Engineer: The target is a UBP-type domain-containing protein.

Target sequence: MKQCTHADALPHPEPEPRSETCPECLAEGTDPVQLRLCLVCGHVGCCDSSPRQHATAHHKETGHPVMRTFEPGENWRWCFVDHVLV

Starting antibody Fv: VH: EVQLVQSGAEVKKPGESLKISCKGSGYTFTDYWIGWVRQMPGKGLEWMGDIFPDSSYTTYSEKFKVQVTISADKSISTAYLQWSSLKASDTAMYYCARDLNGRNPQAGNAYGYWGQGTLVTVSS VL: DIVMTQTPLSLSVTPGQPASISCRSSQSLLGSYGNTYLHWYLQKPGQSPQLLIYKVSNRASGVPDRFSGSGSGTDFTLKISRVEAEDVGVYYCSQNYTGVLTFGQGTKVEIK

Predicted structure:
Amino acid sequence: MKQCTHADALPHPEPEPRSETCPECLAEGTDPVQLRLCLVCGHVGCCDSSPRQHATAHHKETGHPVMRTFEPGENWRWCFVDHVLV
Amino acid sequence: EVQLVQSGAEVKKPGESLKISCKGSGYTFTDYWIGWVRQMPGKGLEWMGDIFPDSSYTTYSEKFKVQVTISADKSISTAYLQWSSLKASDTAMYYCARDLNGRNPQAGNAYGYWGQGTLVTVSS
Amino acid sequence: DIVMTQTPLSLSVTPGQPASISCRSSQSLLGSYGNTYLHWYLQKPGQSPQLLIYKVSNRASGVPDRFSGSGSGTDFTLKISRVEAEDVGVYYCSQNYTGVLTFGQGTKVEIK
Repeated sequence: MKQCTHADALPHPEPEPRSETCPECLAEGTDPVQLRLCLVCGHVGCCDSSPRQHATAHHKETGHPVMRTFEPGENWRWCFVDHVLV
Repeated sequence: EVQLVQSGAEVKKPGESLKISCKGSGYTFTDYWIGWVRQMPGKGLEWMGDIFPDSSYTTYSEKFKVQVTISADKSISTAYLQWSSLKASDTAMYYCARDLNGRNPQAGNAYGYWGQGTLVTVSS
Repeated sequence: DIVMTQTPLSLSVTPGQPASISCRSSQSLLGSYGNTYLHWYLQKPGQSPQLLIYKVSNRASGVPDRFSGSGSGTDFTLKISRVEAEDVGVYYCSQNYTGVLTFGQGTKVEIK
């Protein structure tokens, strides 16, 4: 099992979402499939099943390591650096 | 004692460049978004964009994204708003503001702290 | 862009009387986790804007309890139960539902 410490360094409490939807999708005229919340800054971006994959793009631009699902009824977090659920 | 202190008023001519500043103190500068808001004389508030200073991740209003550059220097806790070539229509008051970023569990992304404003006058 | 429409645009109030300002959005501001992305700001004459109410009804720190916010979906109201001289200024509603922030046109409140 990979060990991940990036979740231990996250701000507490977790950031409020900056928006309900993906602002990059709005600007580009694309539709998100699902949404993700960056646990460092509160950015909301579309998932990798979406055409533009803005949550992953946000990680690549910022280095912010951990996101969670932003879908009601789901409860999981993902570390982009270690490629594990956390 | 969160404070946002902006650079002083500017009087410029069309075509000149300008960079105005917003220095944050009393908090961890890299943990919060800084937004920029324009108010033209006698008019309402217009959001221009914001920046997360740890990474300089920047979001712009479509109206402003080709007109201005938002940047930050985290080593001196300062955000910037910059024009490469000013127009007379850029005459306005410019505010920086810091969000609450979830530190108040009910506050959301409202702008809780504001700079004093920088008046930019562009005239021939 | 989500259009925010305030009414009235100007309000003249006798001191001690109530005031009410309406804000309507072109689409619902209710999020899937129950957040409503609607805030109110006050800009007093010659001053920077200040946060007054966030998420519809929550008063910012230091804001007197004569200010209250209510509403849901697309229809929101700011009330001042007893207007005082220090309440003069321009009131703005705003939204951040899409991540592209917009403000209402502003409502100027004056003492009659």

Analyst: Every structure here is modeled, so each effect on binding is a prediction rather than a measurement.

Engineer: Numbering sequentially along each chain, the first candidate is light S32Y + light T98N. What happens?

Analyst: Light S32 hydrogen-bonds to target E20 and rests against target P72, while light T98 touches target L26. Predicted binding is much weaker, and no reliable bound arrangement emerges. Tyrosine may be too bulky for the serine's spot, but either swap could contribute.

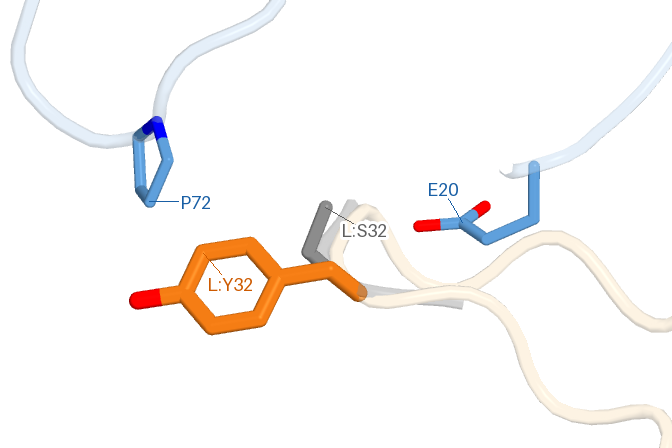
Light S32Y near target E20 and P72, with the old side chain gray, the new one orange and target residues blue. Here and below, any dashes link polar atoms that lie close in one sampled model; the text follows the consensus of the predictions, so the two can differ.

Engineer: What about light V100L?

Analyst: This CDR-L3 valine only grazes target L26. The swap is expected to help and joins the baseline. Leucine settles against target P23 and L26, probably because its extra carbon reaches a nonpolar patch that valine hardly covers.

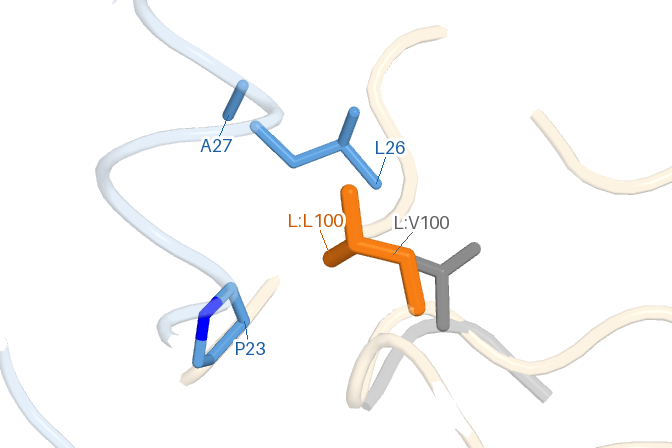
Light V100L beside target P23, L26 and A27.

Engineer: How does heavy D50A fare?

Analyst: Heavy D50, in CDR-H2, forms a salt bridge with target R18. Alanine is expected to hurt badly. The antibody's placement becomes uncertain, which suggests that the arginine needs a countercharge here.

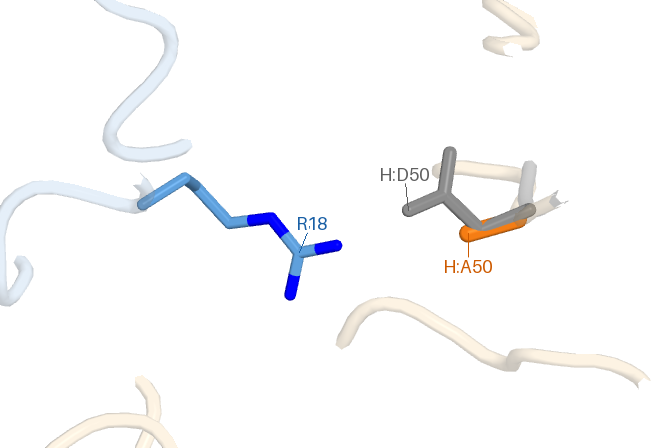
Heavy D50A with target R18.

Engineer: And heavy N101E + light G31N?

Analyst: Heavy N101 lies against target P15 and E16, hydrogen-bonding to the latter's backbone, and light G31 brushes target E20. The pair makes predicted binding far weaker, with no dependable docking. The new glutamate might repel target E16, or the light loop might need glycine's flexibility; the effects aren't separated.

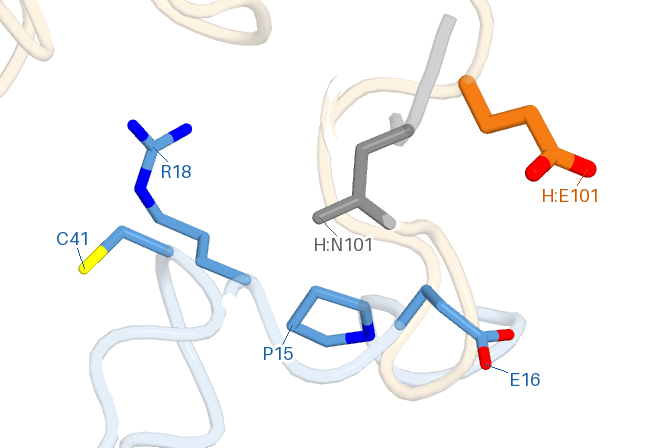
Heavy N101E, laid onto the earlier design's pose, near target P15, E16, R18 and C41.

Engineer: What does heavy D99W do?

Analyst: Heavy D99, in CDR-H3, makes a second salt bridge to target R18. Predicted binding is stronger with tryptophan, so this becomes the baseline. The ring lies against target R18, light Y97 gains a backbone hydrogen bond with target T21, and heavy N101 loses its bond to target E16. With heavy D50 already supplying a countercharge, covering the arginine may be worth more than a second acid.

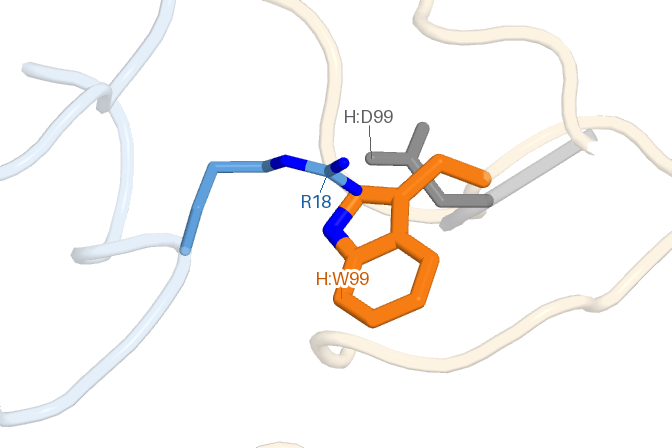
Heavy D99W beside target R18.

Engineer: How about heavy W33D + light G99S?

Analyst: Heavy W33 covers target R18 and C41 and hydrogen-bonds to the cysteine's backbone. Light G99 skims target S19 and P23. This candidate is expected to hurt severely, and it has no well-defined bound position. Losing the broad ring is a plausible cause, though the serine may share the blame.

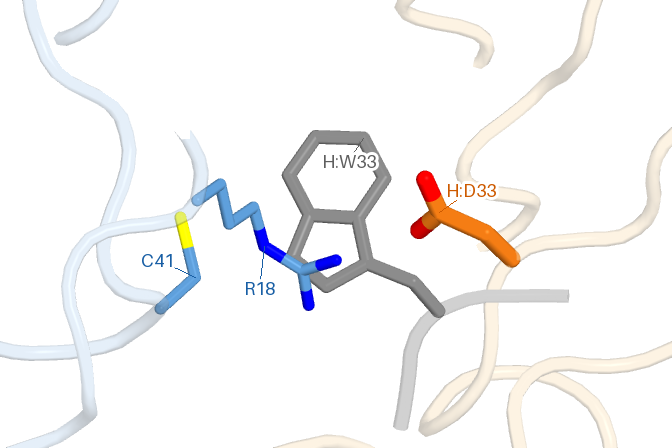
Heavy W33D with target R18 and C41.

Engineer: What comes of heavy Y57V + light Y33D?

Analyst: Heavy Y57 hydrogen-bonds to target E24 and H43 and nestles among target H43, H58, E61 and T62. Light Y33 meets target F70 and P72 and bonds to the backbone of target E71. Predicted binding is much weaker, and the complex can't be placed with confidence. Removing rings from two separate patches probably costs too much packing, in unknown shares.

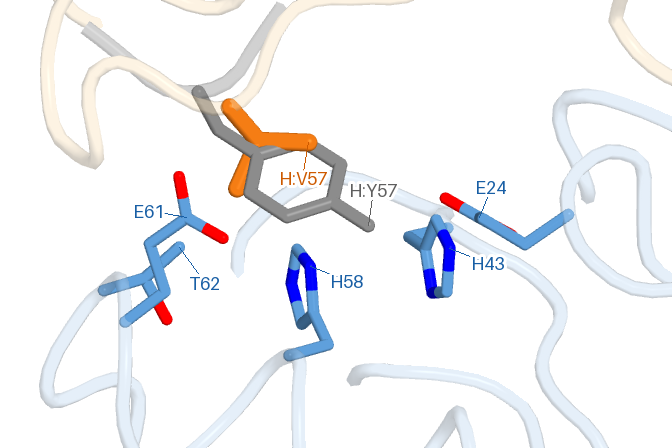
Heavy Y57V, laid onto the earlier design's pose, with target E24, H43, H58, E61 and T62.

Engineer: And heavy N104E?

Analyst: This CDR-H3 asparagine has no lasting contact with the target. Glutamate is expected to hurt greatly. It makes no lasting contact either, while small changes appear elsewhere: heavy N109 gains a bond to the backbone of target R18, for instance, and light Y97 loses its bond with target T21. The contacts don't explain so large a drop.

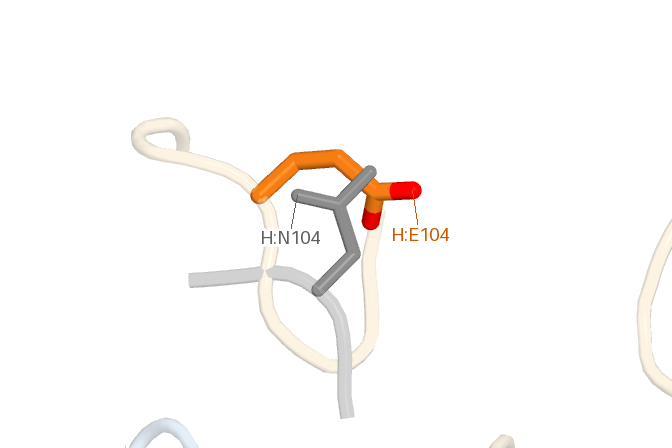
Heavy N104E, with no target residue close enough to draw.

Engineer: What does heavy Y57V do alone?

Analyst: It removes the tyrosine that bonds to target E24 and H43 and lies along the helix bearing target H58. Predicted binding is far weaker. Valine keeps only target E61 and T62, and heavy D54 loses its hold on target H64. A short, branched side chain seems unable to span this patch.

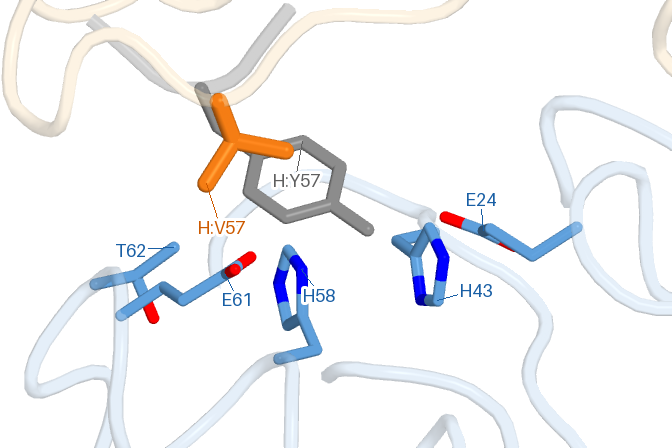
Heavy Y57V among target E24, H43, H58, E61 and T62.

Engineer: What is the effect of heavy S55L?

Analyst: Heavy S55, in the same loop, sits against target T62. The swap is expected to hurt a great deal. Leucine still touches that threonine, heavy R103 picks up target V40, and light Y97 loses its bond with target T21. The turn may prefer a small polar residue, but the contacts give no clear cause.

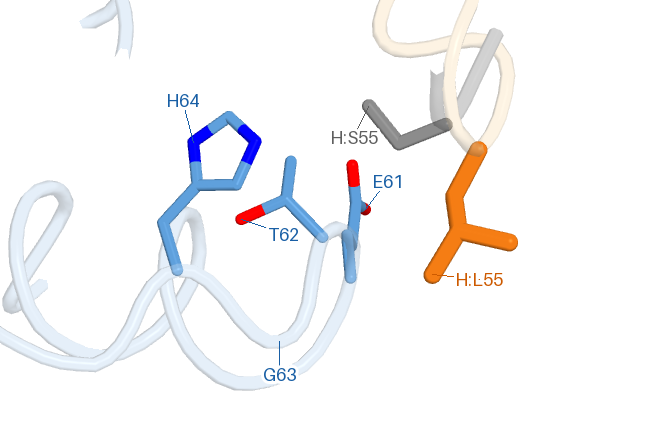
Heavy S55L near target E61, T62, G63 and H64.

Engineer: How does heavy Y57R compare?

Analyst: The tyrosine's neighbors include two acids, target E24 and E61, and two histidines, target H43 and H58. With arginine, predicted binding is weaker. It forms salt bridges to both acids and hydrogen bonds to both histidines, but no longer packs against target H43. Those polar links apparently don't make up for the ring.

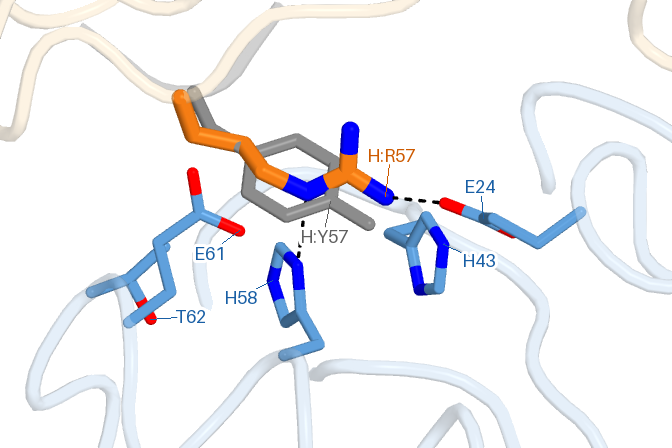
Heavy Y57R with target E24, H43, H58, E61 and T62.

Engineer: And heavy Y57F?

Analyst: This removes just the hydroxyl of the tyrosine that bonds to target E24 and H43. Predicted binding is about the same, and the baseline keeps tyrosine. Phenylalanine loses both bonds yet still fits against target H43, H58, E61 and T62. Taken with valine and arginine, that points to aromatic packing as this position's main contribution.

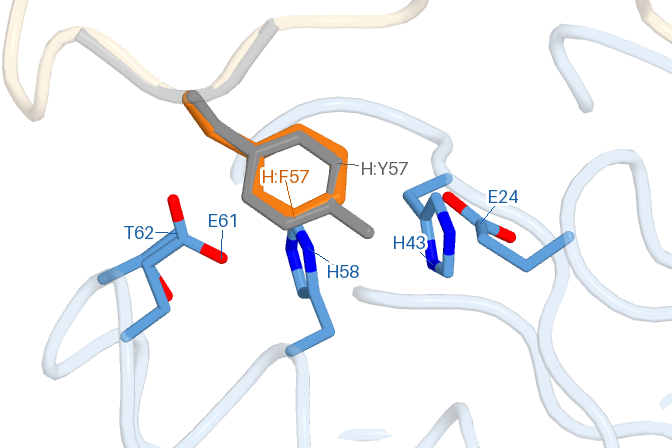
Heavy Y57F beside target E24, H43, H58, E61 and T62.

Engineer: What about heavy P105Q?

Analyst: This CDR-H3 proline leans on target P13. The swap is expected to make little difference and isn't kept. Glutamine only brushes target P15, so the proline's contact appears dispensable.

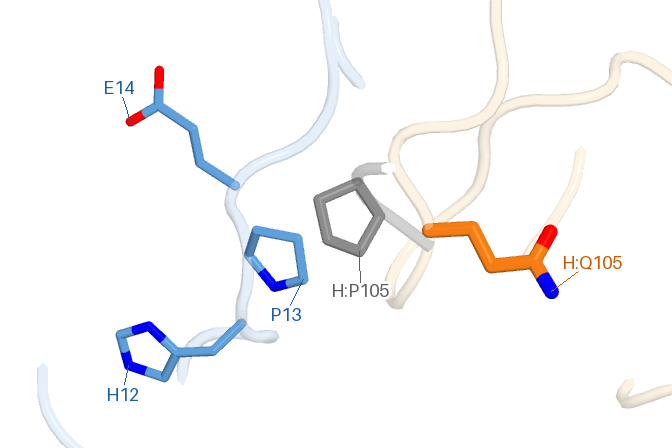
Heavy P105Q near target H12, P13 and E14.

Engineer: How does heavy D54S + heavy P105W turn out?

Analyst: Heavy D54 touches and hydrogen-bonds to target H64, while heavy P105 meets target P13. Together the swaps are expected to hurt. Tryptophan reaches target E16, P17 and F70, and its loop gains backbone bonds to target E16. However, serine hardly reaches target H64, and the light chain loses contacts with target S19 and T21. The losses may outweigh the gains, though neither swap is isolated.

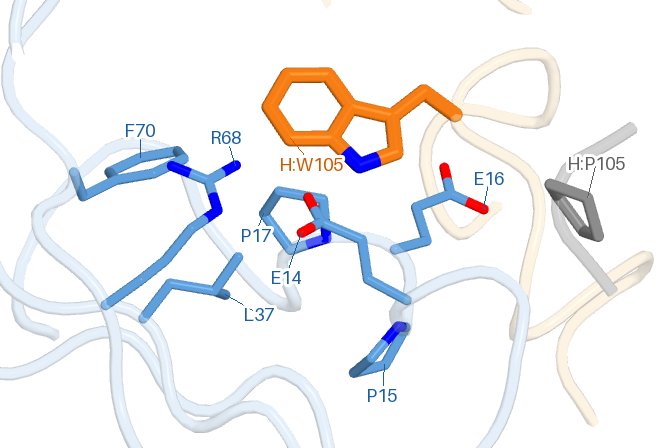
Heavy P105W, with the old binder laid onto the new pose, near target E14, P15, E16, P17, R68 and F70.

Engineer: What about light T98N by itself?

Analyst: Light T98 rests on target L26. Predicted binding comes out weaker. Asparagine keeps that contact, so the cause is unclear, although threonine's methyl group may suit a leucine better than a polar amide does.

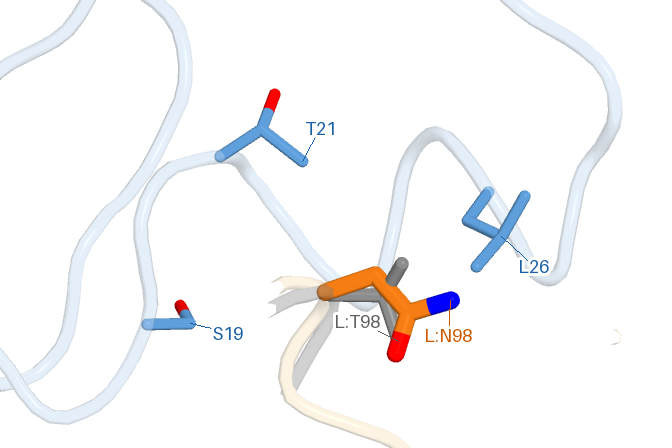
Light T98N with target S19, T21 and L26.

Engineer: And light Y37H?

Analyst: This CDR-L1 tyrosine lies against target S19 and E20 and hydrogen-bonds to the glutamate. Predicted binding is essentially unchanged, so the baseline stands. Histidine keeps the contacts with target E20 but not S19. Among other shifts, light K55 loses its salt bridge to target E16 while heavy W99 and G102 gain contact there, so the changes may offset one another.

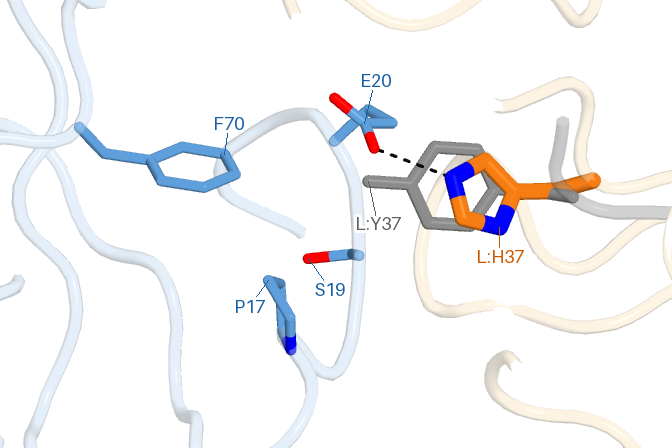
Light Y37H near target P17, S19, E20 and F70.

Engineer: What happens with heavy G102M + heavy N109P?

Analyst: Both are in CDR-H3, where heavy G102 grazes target P15 and heavy N109 skims target E16 and P17. The pair is expected to help, and both enter the baseline. Heavy M102 makes a backbone-to-backbone hydrogen bond with target E16 and lies against target C41, while heavy P109 only brushes target P17 and R18. Heavy R103 also engages target P13 and P15, and heavy T59 meets target R18. Methionine may add nonpolar cover while proline steadies the loop, but the credit can't be divided.

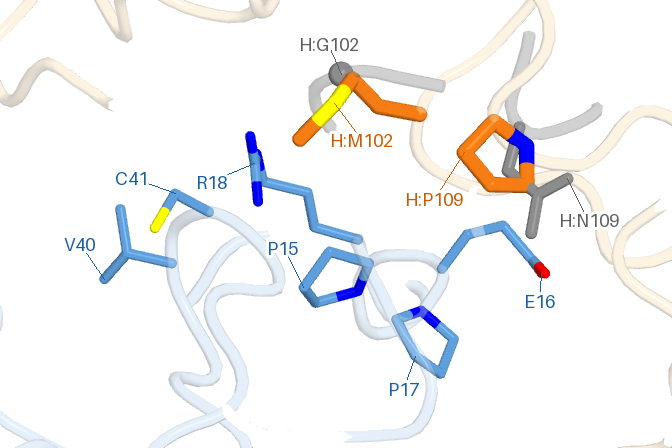
Heavy G102M + heavy N109P among target P15, E16, P17, R18, V40 and C41.

Engineer: How about heavy W99E + heavy N104R?

Analyst: Heavy W99 covers target R18, and heavy N104 now lightly touches target E16. Predicted binding is much weaker. Glutamate forms a salt bridge with target R18 and the new arginine reaches target P13, but heavy T59 and light G99 lose target R18, and heavy M102 loses target C41. That fits a preference for a ring over an acid at heavy position 99, though replacing heavy N104 could also be costly.

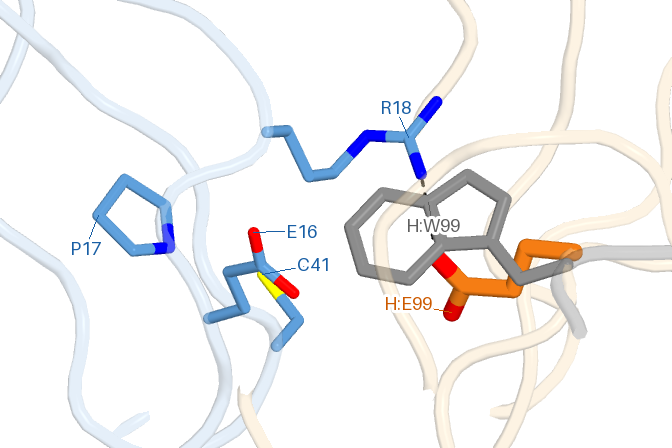
Heavy W99E near target E16, P17, R18 and C41.

Engineer: Which design is best overall?

Analyst: The one carrying light V100L + heavy D99W + heavy G102M + heavy N109P. Its predicted binding is far stronger than the starting antibody's, and its interface is modeled with confidence.

Final sequences: VH: EVQLVQSGAEVKKPGESLKISCKGSGYTFTDYWIGWVRQMPGKGLEWMGDIFPDSSYTTYSEKFKVQVTISADKSISTAYLQWSSLKASDTAMYYCARWLNMRNPQAGPAYGYWGQGTLVTVSS VL: DIVMTQTPLSLSVTPGQPASISCRSSQSLLGSYGNTYLHWYLQKPGQSPQLLIYKVSNRASGVPDRFSGSGSGTDFTLKISRVEAEDVGVYYCSQNYTGLLTFGQGTKVEIK

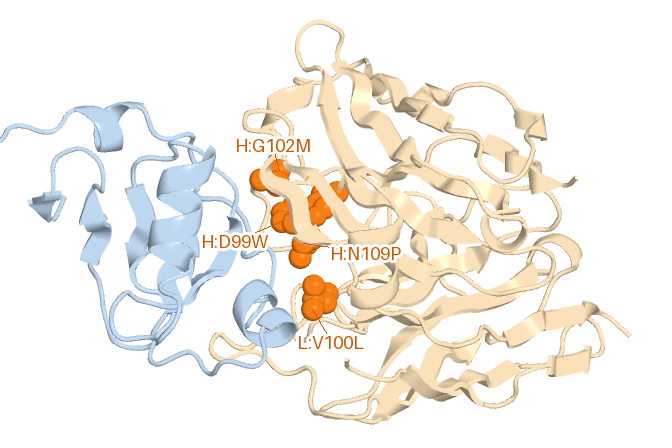
The whole final complex, with the target pale blue, the binder pale orange and side chains that differ from the start as orange spheres.

Engineer: What does this target want from a binder?

Analyst: The predictions favor surrounding target R18 with one acid, heavy D50, and broad rings at heavy positions 33 and 99. They favor tyrosine or phenylalanine at heavy position 57, against target H43 and H58, and leucine at light position 100, against target P23 and L26. Heavy M102 and P109 are favored as a pair, with the methionine reaching target C41.

Around these, the best model holds target E20 with hydrogen bonds from light S32 and Y37, where histidine can replace the tyrosine. It also sets light Y33 against target F70 and P72, and heavy D54 against target H64.

The predictions argue against removing the charge of heavy D50 or the ring of heavy Y57, and against heavy S55L, heavy N104E and light T98N. Where they compare an aromatic ring with extra salt bridges, at heavy positions 57 and 99, they favor the ring.